Substitutions in a helical minibinder against a Rhodopirellula islandica protein

The target was a signal peptide and transmembrane protein from Rhodopirellula islandica, possibly a single domain of it. The site ran along its helices, where aliphatic side chains and threonines were interspersed with charged residues.

Target sequence: MLLKKSVREGWSSAEFSRAITAWNAEQSDRPDTQKQIRPTQMITQVVQNTSSLTDLLTEFAAKARSSDAVRIKARDLDKAAEQCELAIEDLKALTKSAGEASKRIREIQSEVKRRLDPS

Starting binder sequence: SNRMERILEELRNRLESIPFDKIESLVEELIEIFKEAAESGSGGERRARFFASRAQALLEAIRELRKANDELIETAEELIEALEES

Folding the sequences together gives this model.
């Protein structure tokens, strides 16, 4: 049993959400960059949705372990297959969002390095 | 600047916390359970095989997300380093 917590160096979920909201608001106010770059929103979606997926899978695996898989009701197995399809589509969207976030971050990195290169 | 660096560090930390090994292990276990059920000959074999097929597709989608997640972590780390050099 842990008698004391490690010193926290990261943000709480509320602090992180507020920082992202502030950053997105700052980006939307810049007149030279009408096209928003939203890497933090995409990253946040990846984290939140994978947490939900982990919870669902944990529950279903526990059910499958505790029941003979052959004895799982047909309706429940059909529903699980439908859940897989919905999850696949969500994961594909997350993968695309993560890829776009990487692209946006690389664009920012290139601009930072260009400004730091004296000649 | 300093705000962007702090945001990127927090995002990287959160991305690193995603338990892909656990997620993949859970799906792999489900695939094995239902593949064995599909081979048992006791009825329901078609549904078990169909679910195992969908779970395999889910595993592939998870692995693609993991690859994208690893790239995003690396990209964020590179920008953090570039910002620290300024």

The 86-residue binder had three helices and served as the first lead. Its first helix lay against target F16 and I43, its second against L57 and F60, and its long third helix followed the target from A74 to K113. All structures and effects on binding were computational predictions, not measurements.

I23M+E64D gave a predicted gain in affinity and became the current lead. In the second helix, I23 had contacted only target T54, whereas methionine also reached T50, L53 and L57. Binder position 64 only grazed target T95 with either side chain. The longer, flexible methionine was the likelier contributor, although it was not tested alone.

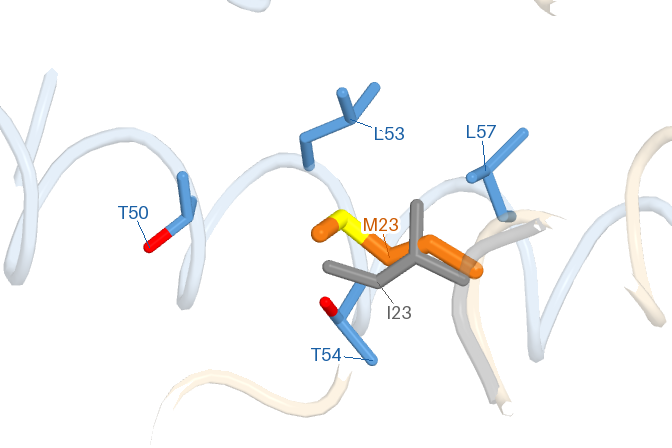
I23M is shown with target T50, L53, T54 and L57, with the old side chain gray, the new one orange and the target residues blue. Only one of the repeated predictions is pictured each time, with dashes for its possible hydrogen bonds; the text follows the consensus of the predictions, so the two can differ.

With M23F+R47L, the modelled interaction became much weaker than in the current lead. Phenylalanine kept target T50 and L53 but lost T54 and L57, suggesting that a rigid ring followed this surface less well than methionine. In the third helix, L47 retained contact with target A74 and L77 but gave up the salt bridge to D78.

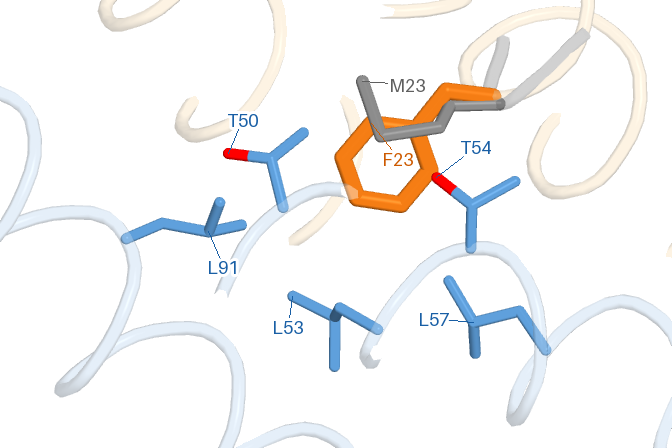
M23F is shown with target T50, L53, T54 and L57.

I33W+R54V+L58A+L65I produced a large predicted loss. In the lead, binder I33 touched target A64, R54 paired with target E85, L58 covered target A87 and I88, and L65 met target L94 and T95. The variant could not be placed reliably, so its contacts offered no explanation.

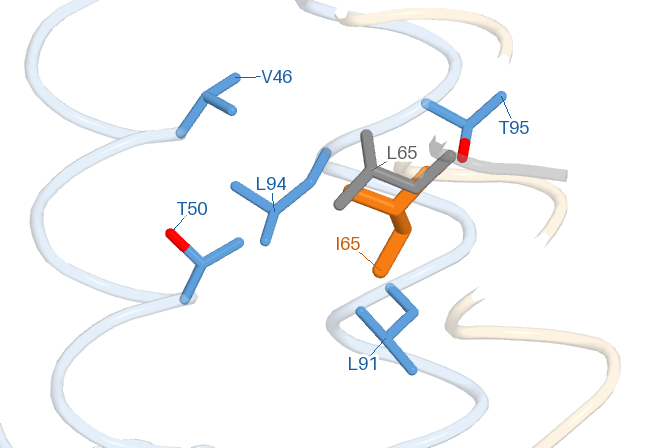
L65I is laid onto the earlier design's pose, near target L91, L94 and T95.

R3M+E10I+L15E+L58W was expected to reduce affinity sharply. Tryptophan contacted target L53 and L57 instead of A87 and I88, and the binder shifted. In the first helix, M3 lost the salt bridge to target E26, E15 lost the contact with target I43, and position 10 remained unengaged. Both excess bulk at 58 and a charge beside a nonpolar patch may have contributed.

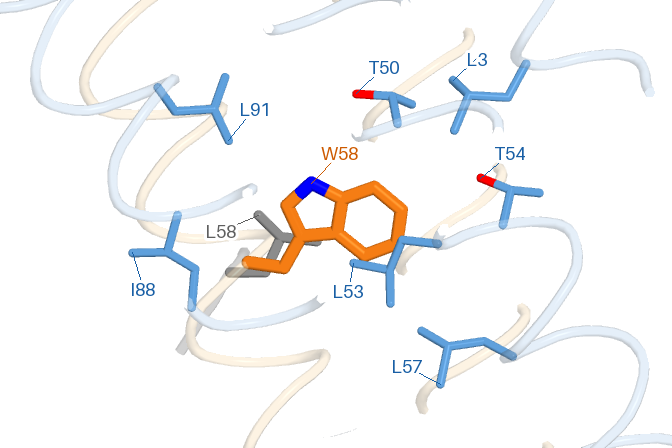
L58W is shown near target L53, L57 and I88, with the old binder laid onto the new pose.

For E10D+L26Y+F50L+E78L, the predicted loss was large. In the second helix, Y26 kept target T58 but lost L57, as binder M23 also did. In the third, L50 no longer reached target A81, while L78 made a backbone hydrogen bond to target Q109. Binder D10 had no stable partner. Poorer coverage of target L57 was one plausible cause.

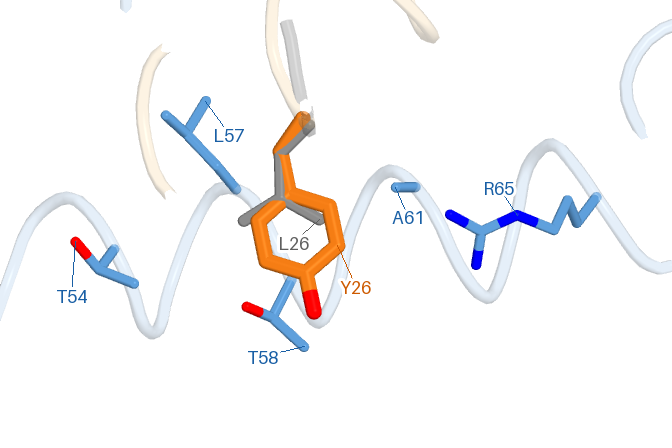
L26Y is shown with target T54, L57, T58 and A61.

F34L+L58F greatly weakened the modelled interaction. Binder F34 had nestled among target F60, A69, I72 and L77, and the smaller leucine held none of them. Binder F58 added target L53 and L91 to its contacts, but M23 lost target T54 and L57. Extra packing in one place may have come at the expense of fit elsewhere.

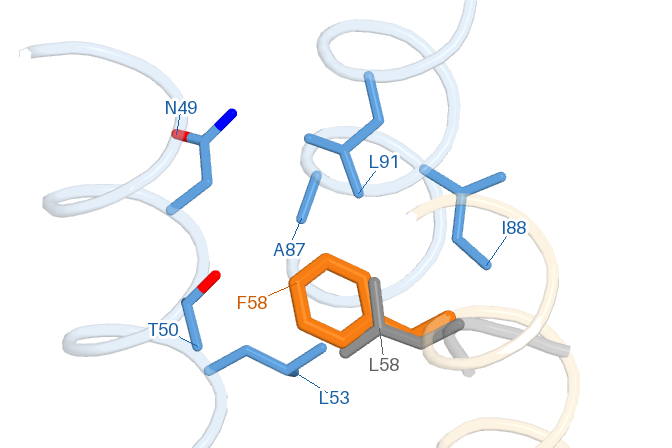
L58F is shown near target L53, A87, I88 and L91, with the old binder laid onto the new pose.

R47L+E71P left predicted affinity about the same and was not adopted. These third-helix substitutions removed salt bridges to target D78 and R106, respectively, while L47 still rested on target A74 and L77. Neither bridge appeared essential, which pointed to M23F as the likelier source of the loss with M23F+R47L.

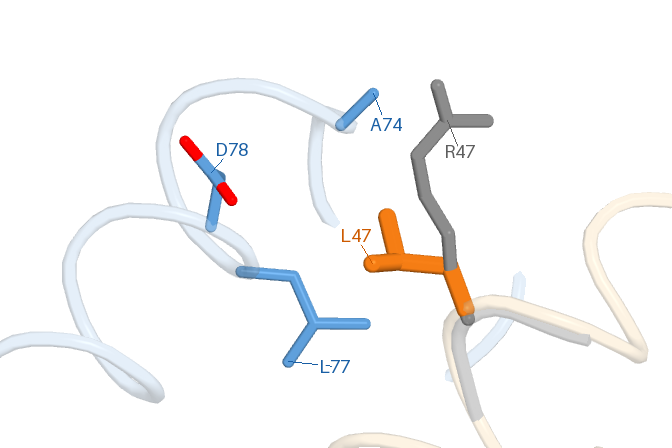
R47L is shown with target A74, L77 and D78.

F34I+L72V was expected to reduce affinity. Binder I34 kept target I72 and L77 but lost F60 and A69. In the third helix, V72 kept target I43 and A98 and made a backbone hydrogen bond to S102, but no longer packed against A101 or S102. The smaller, beta-branched residues probably filled these spaces less completely.

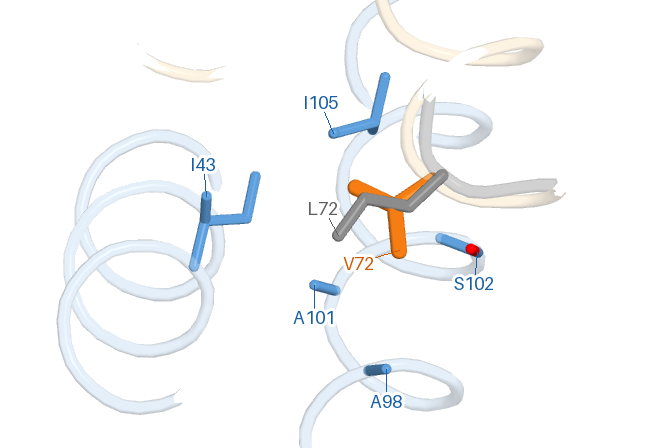
L72V is shown with target I43, A98, A101 and S102.

The modelled interaction weakened with I7T+L15I+V27I+S86R. Binder positions 15, 27 and 86 kept their respective target partners I43, L57 and L116. The more polar T7 lost target A19 and W23, and binder L11 and R14 parted from target F16, so looser first-helix packing was a possible cause.

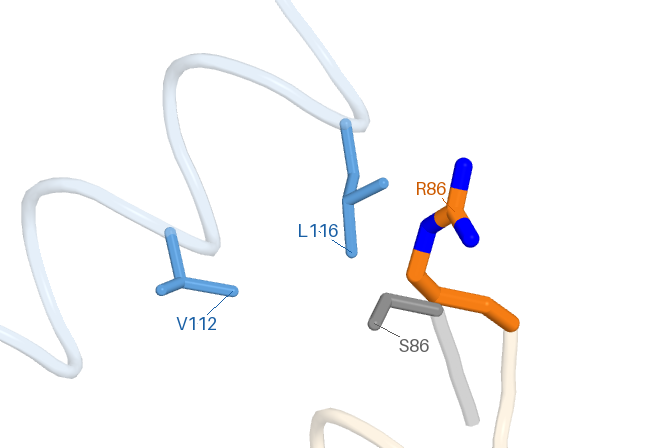
S86R is shown with target V112 and L116.

F50A+A61D, both in the third helix, gave a predicted loss. Removing the ring at 50 abolished contact with target A81. Binder D61 kept target L91, lost I88 and formed a salt bridge with K92. The new ion pair apparently did not offset the lost packing or the cost of placing a charge among nonpolar residues.

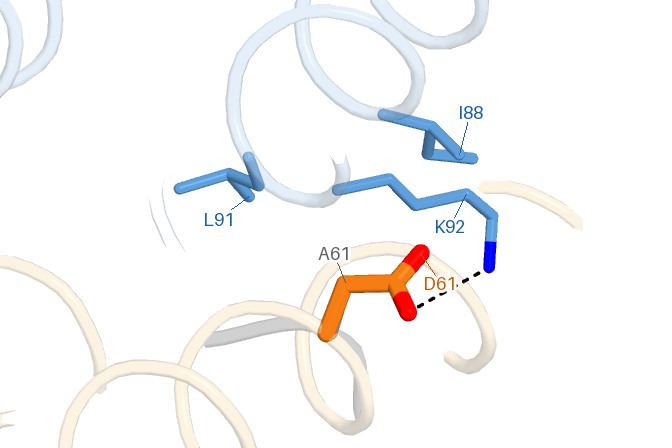
A61D is shown with target I88, L91 and K92.

L11D+A37R+R46E+E78S was expected to enhance affinity and became the current lead, retaining I23M+E64D. In the first helix, L11 had touched target F16, T40 and I43; aspartate lost F16, kept the other two and hydrogen-bonded to T40. Nearby, binder R14 exchanged target F16 for a hydrogen bond to T44, and binder M4 gained target I108. Positions 37, 46 and 78 had little or no contact before or after. Polar pairing with the threonine hydroxyls may explain the gain, but no substitution was isolated.

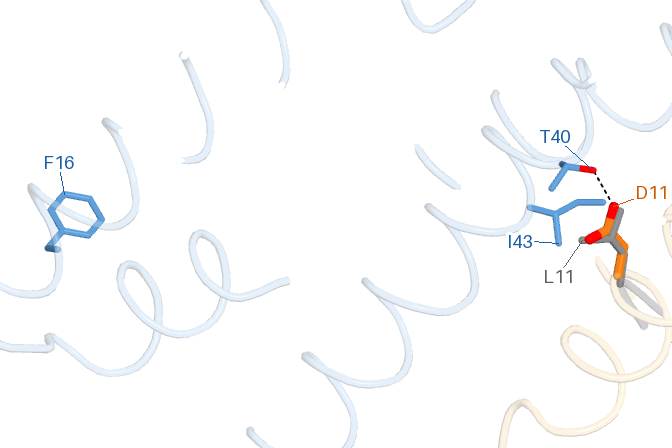
L11D is shown with target F16, T40 and I43.

Against this lead, F51L+T75V made little predicted difference and was not kept. Binder L51 held target L77, A80 and A81 but lost the ring's contacts with F60 and C84. Binder V75 added target R106 to S102 and I105. Leucine seemed to preserve enough nonpolar packing at 51.

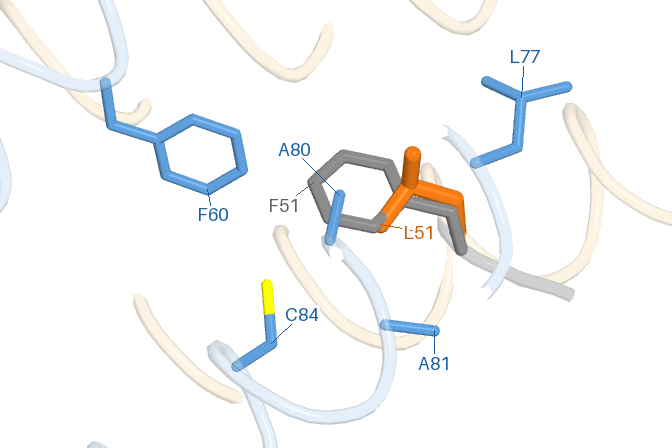
F51L is shown with target F60, L77, A80, A81 and C84.

Predicted affinity stayed about level with R14A+R54L+A68V+T75S, and the lead was retained. Binder A14 touched target V47 in place of the hydrogen bond to T44, and L54 traded the salt bridge with target E85 for packing against A81 and E85. Binder V68 settled against target T95 and A98, while S75 hydrogen-bonded to target S102. These changes may have been minor or may have cancelled out.

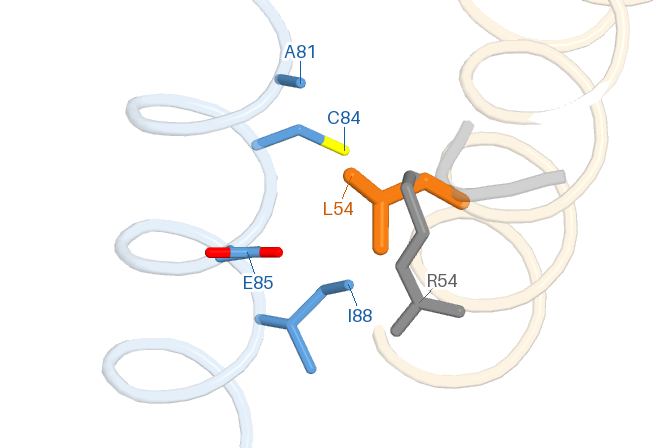
R54L is shown with target A81, C84, E85 and I88.

I18F+R54L+L65I+L83I led to a large predicted loss. In the loop after the first helix, F18 kept target T50 but lost V47, and near the C terminus I83 contacted target F16 instead of V112. Binder L54 touched target A81, C84 and E85, and I65 retained target L94 and T95. R54L had been tolerated in another combination, making the other substitutions more suspect, but the contacts did not single one out.

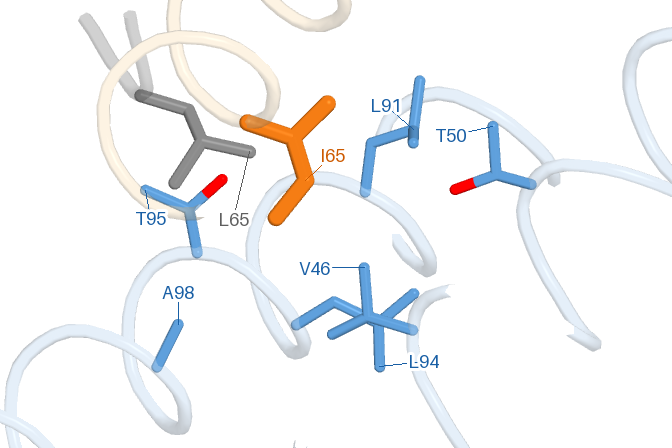
L65I is shown with target V46, L91, L94 and T95.

F51L+S86Q left the modelled interaction essentially unchanged and was not adopted. Leucine again lost target F60 and C84, and the terminal glutamine touched target L116 as serine had. This supported the inference that binder position 51 did not require a ring.

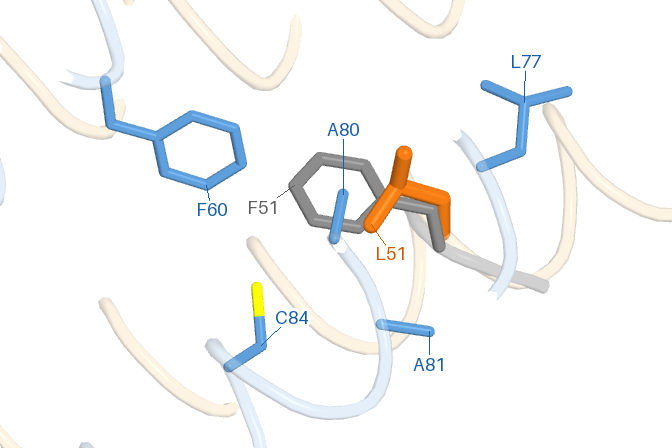
F51L is shown beside target F60, L77, A80, A81 and C84.

R47N+S86Q brought no appreciable predicted change, so the current lead stood. Asparagine replaced the salt bridge to target D78 with a hydrogen bond and touched A74 and L77, while binder Q86 stayed on target L116. A neutral polar group appeared sufficient at 47.

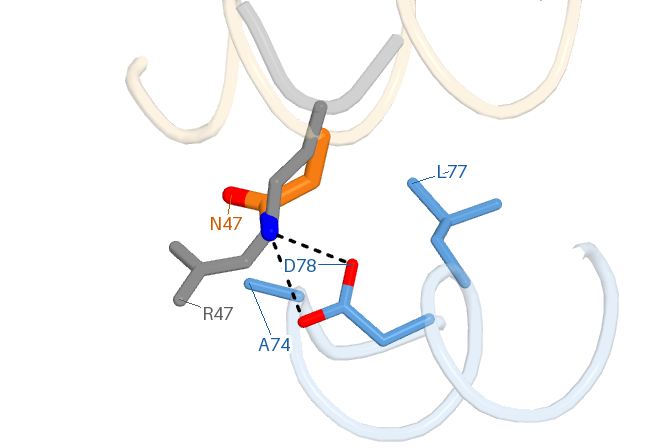
R47N is shown with target A74, L77 and D78.

The best design overall carried L11D+I23M+A37R+R46E+E64D+E78S. It had a confidently modelled interface and was expected to bind more strongly than the starting binder.

Final binder sequence: SNRMERILEEDRNRLESIPFDKMESLVEELIEIFKERAESGSGGEERARFFASRAQALLEAIRDLRKANDELIETAESLIEALEES

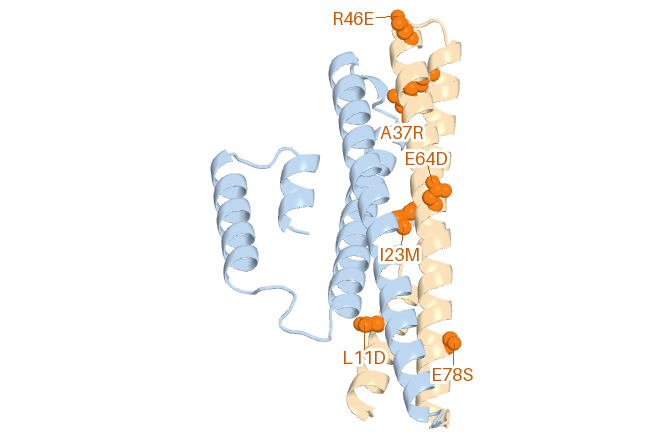
The whole final complex is shown with the target pale blue, the binder pale orange and the side chains that differ from the start as orange spheres.

Overall, the predictions favored a long, closely fitted nonpolar binder face, although every preference was inferred from combined substitutions. That face had flexible methionine at 23 and leucine at 26 over target L57, phenylalanine at 34 against target F60 and L77, and phenylalanine at 50 over target A81. Leucines at binder 15, 58, 65, 72 and 83 and isoleucine at 18 extended it. Hydrogen-bonding side chains at binder 11 and 14 suited target T40 and T44, though R14 appeared replaceable, as did the residues at binder 47, 51, 54, 71, 75 and 86. The predictions disfavored combinations with aromatic rings at binder 18, 23, 26 or 58, smaller residues at 34, 50, 58 or 72, isoleucine at 65, or acidic residues at 15 or 61.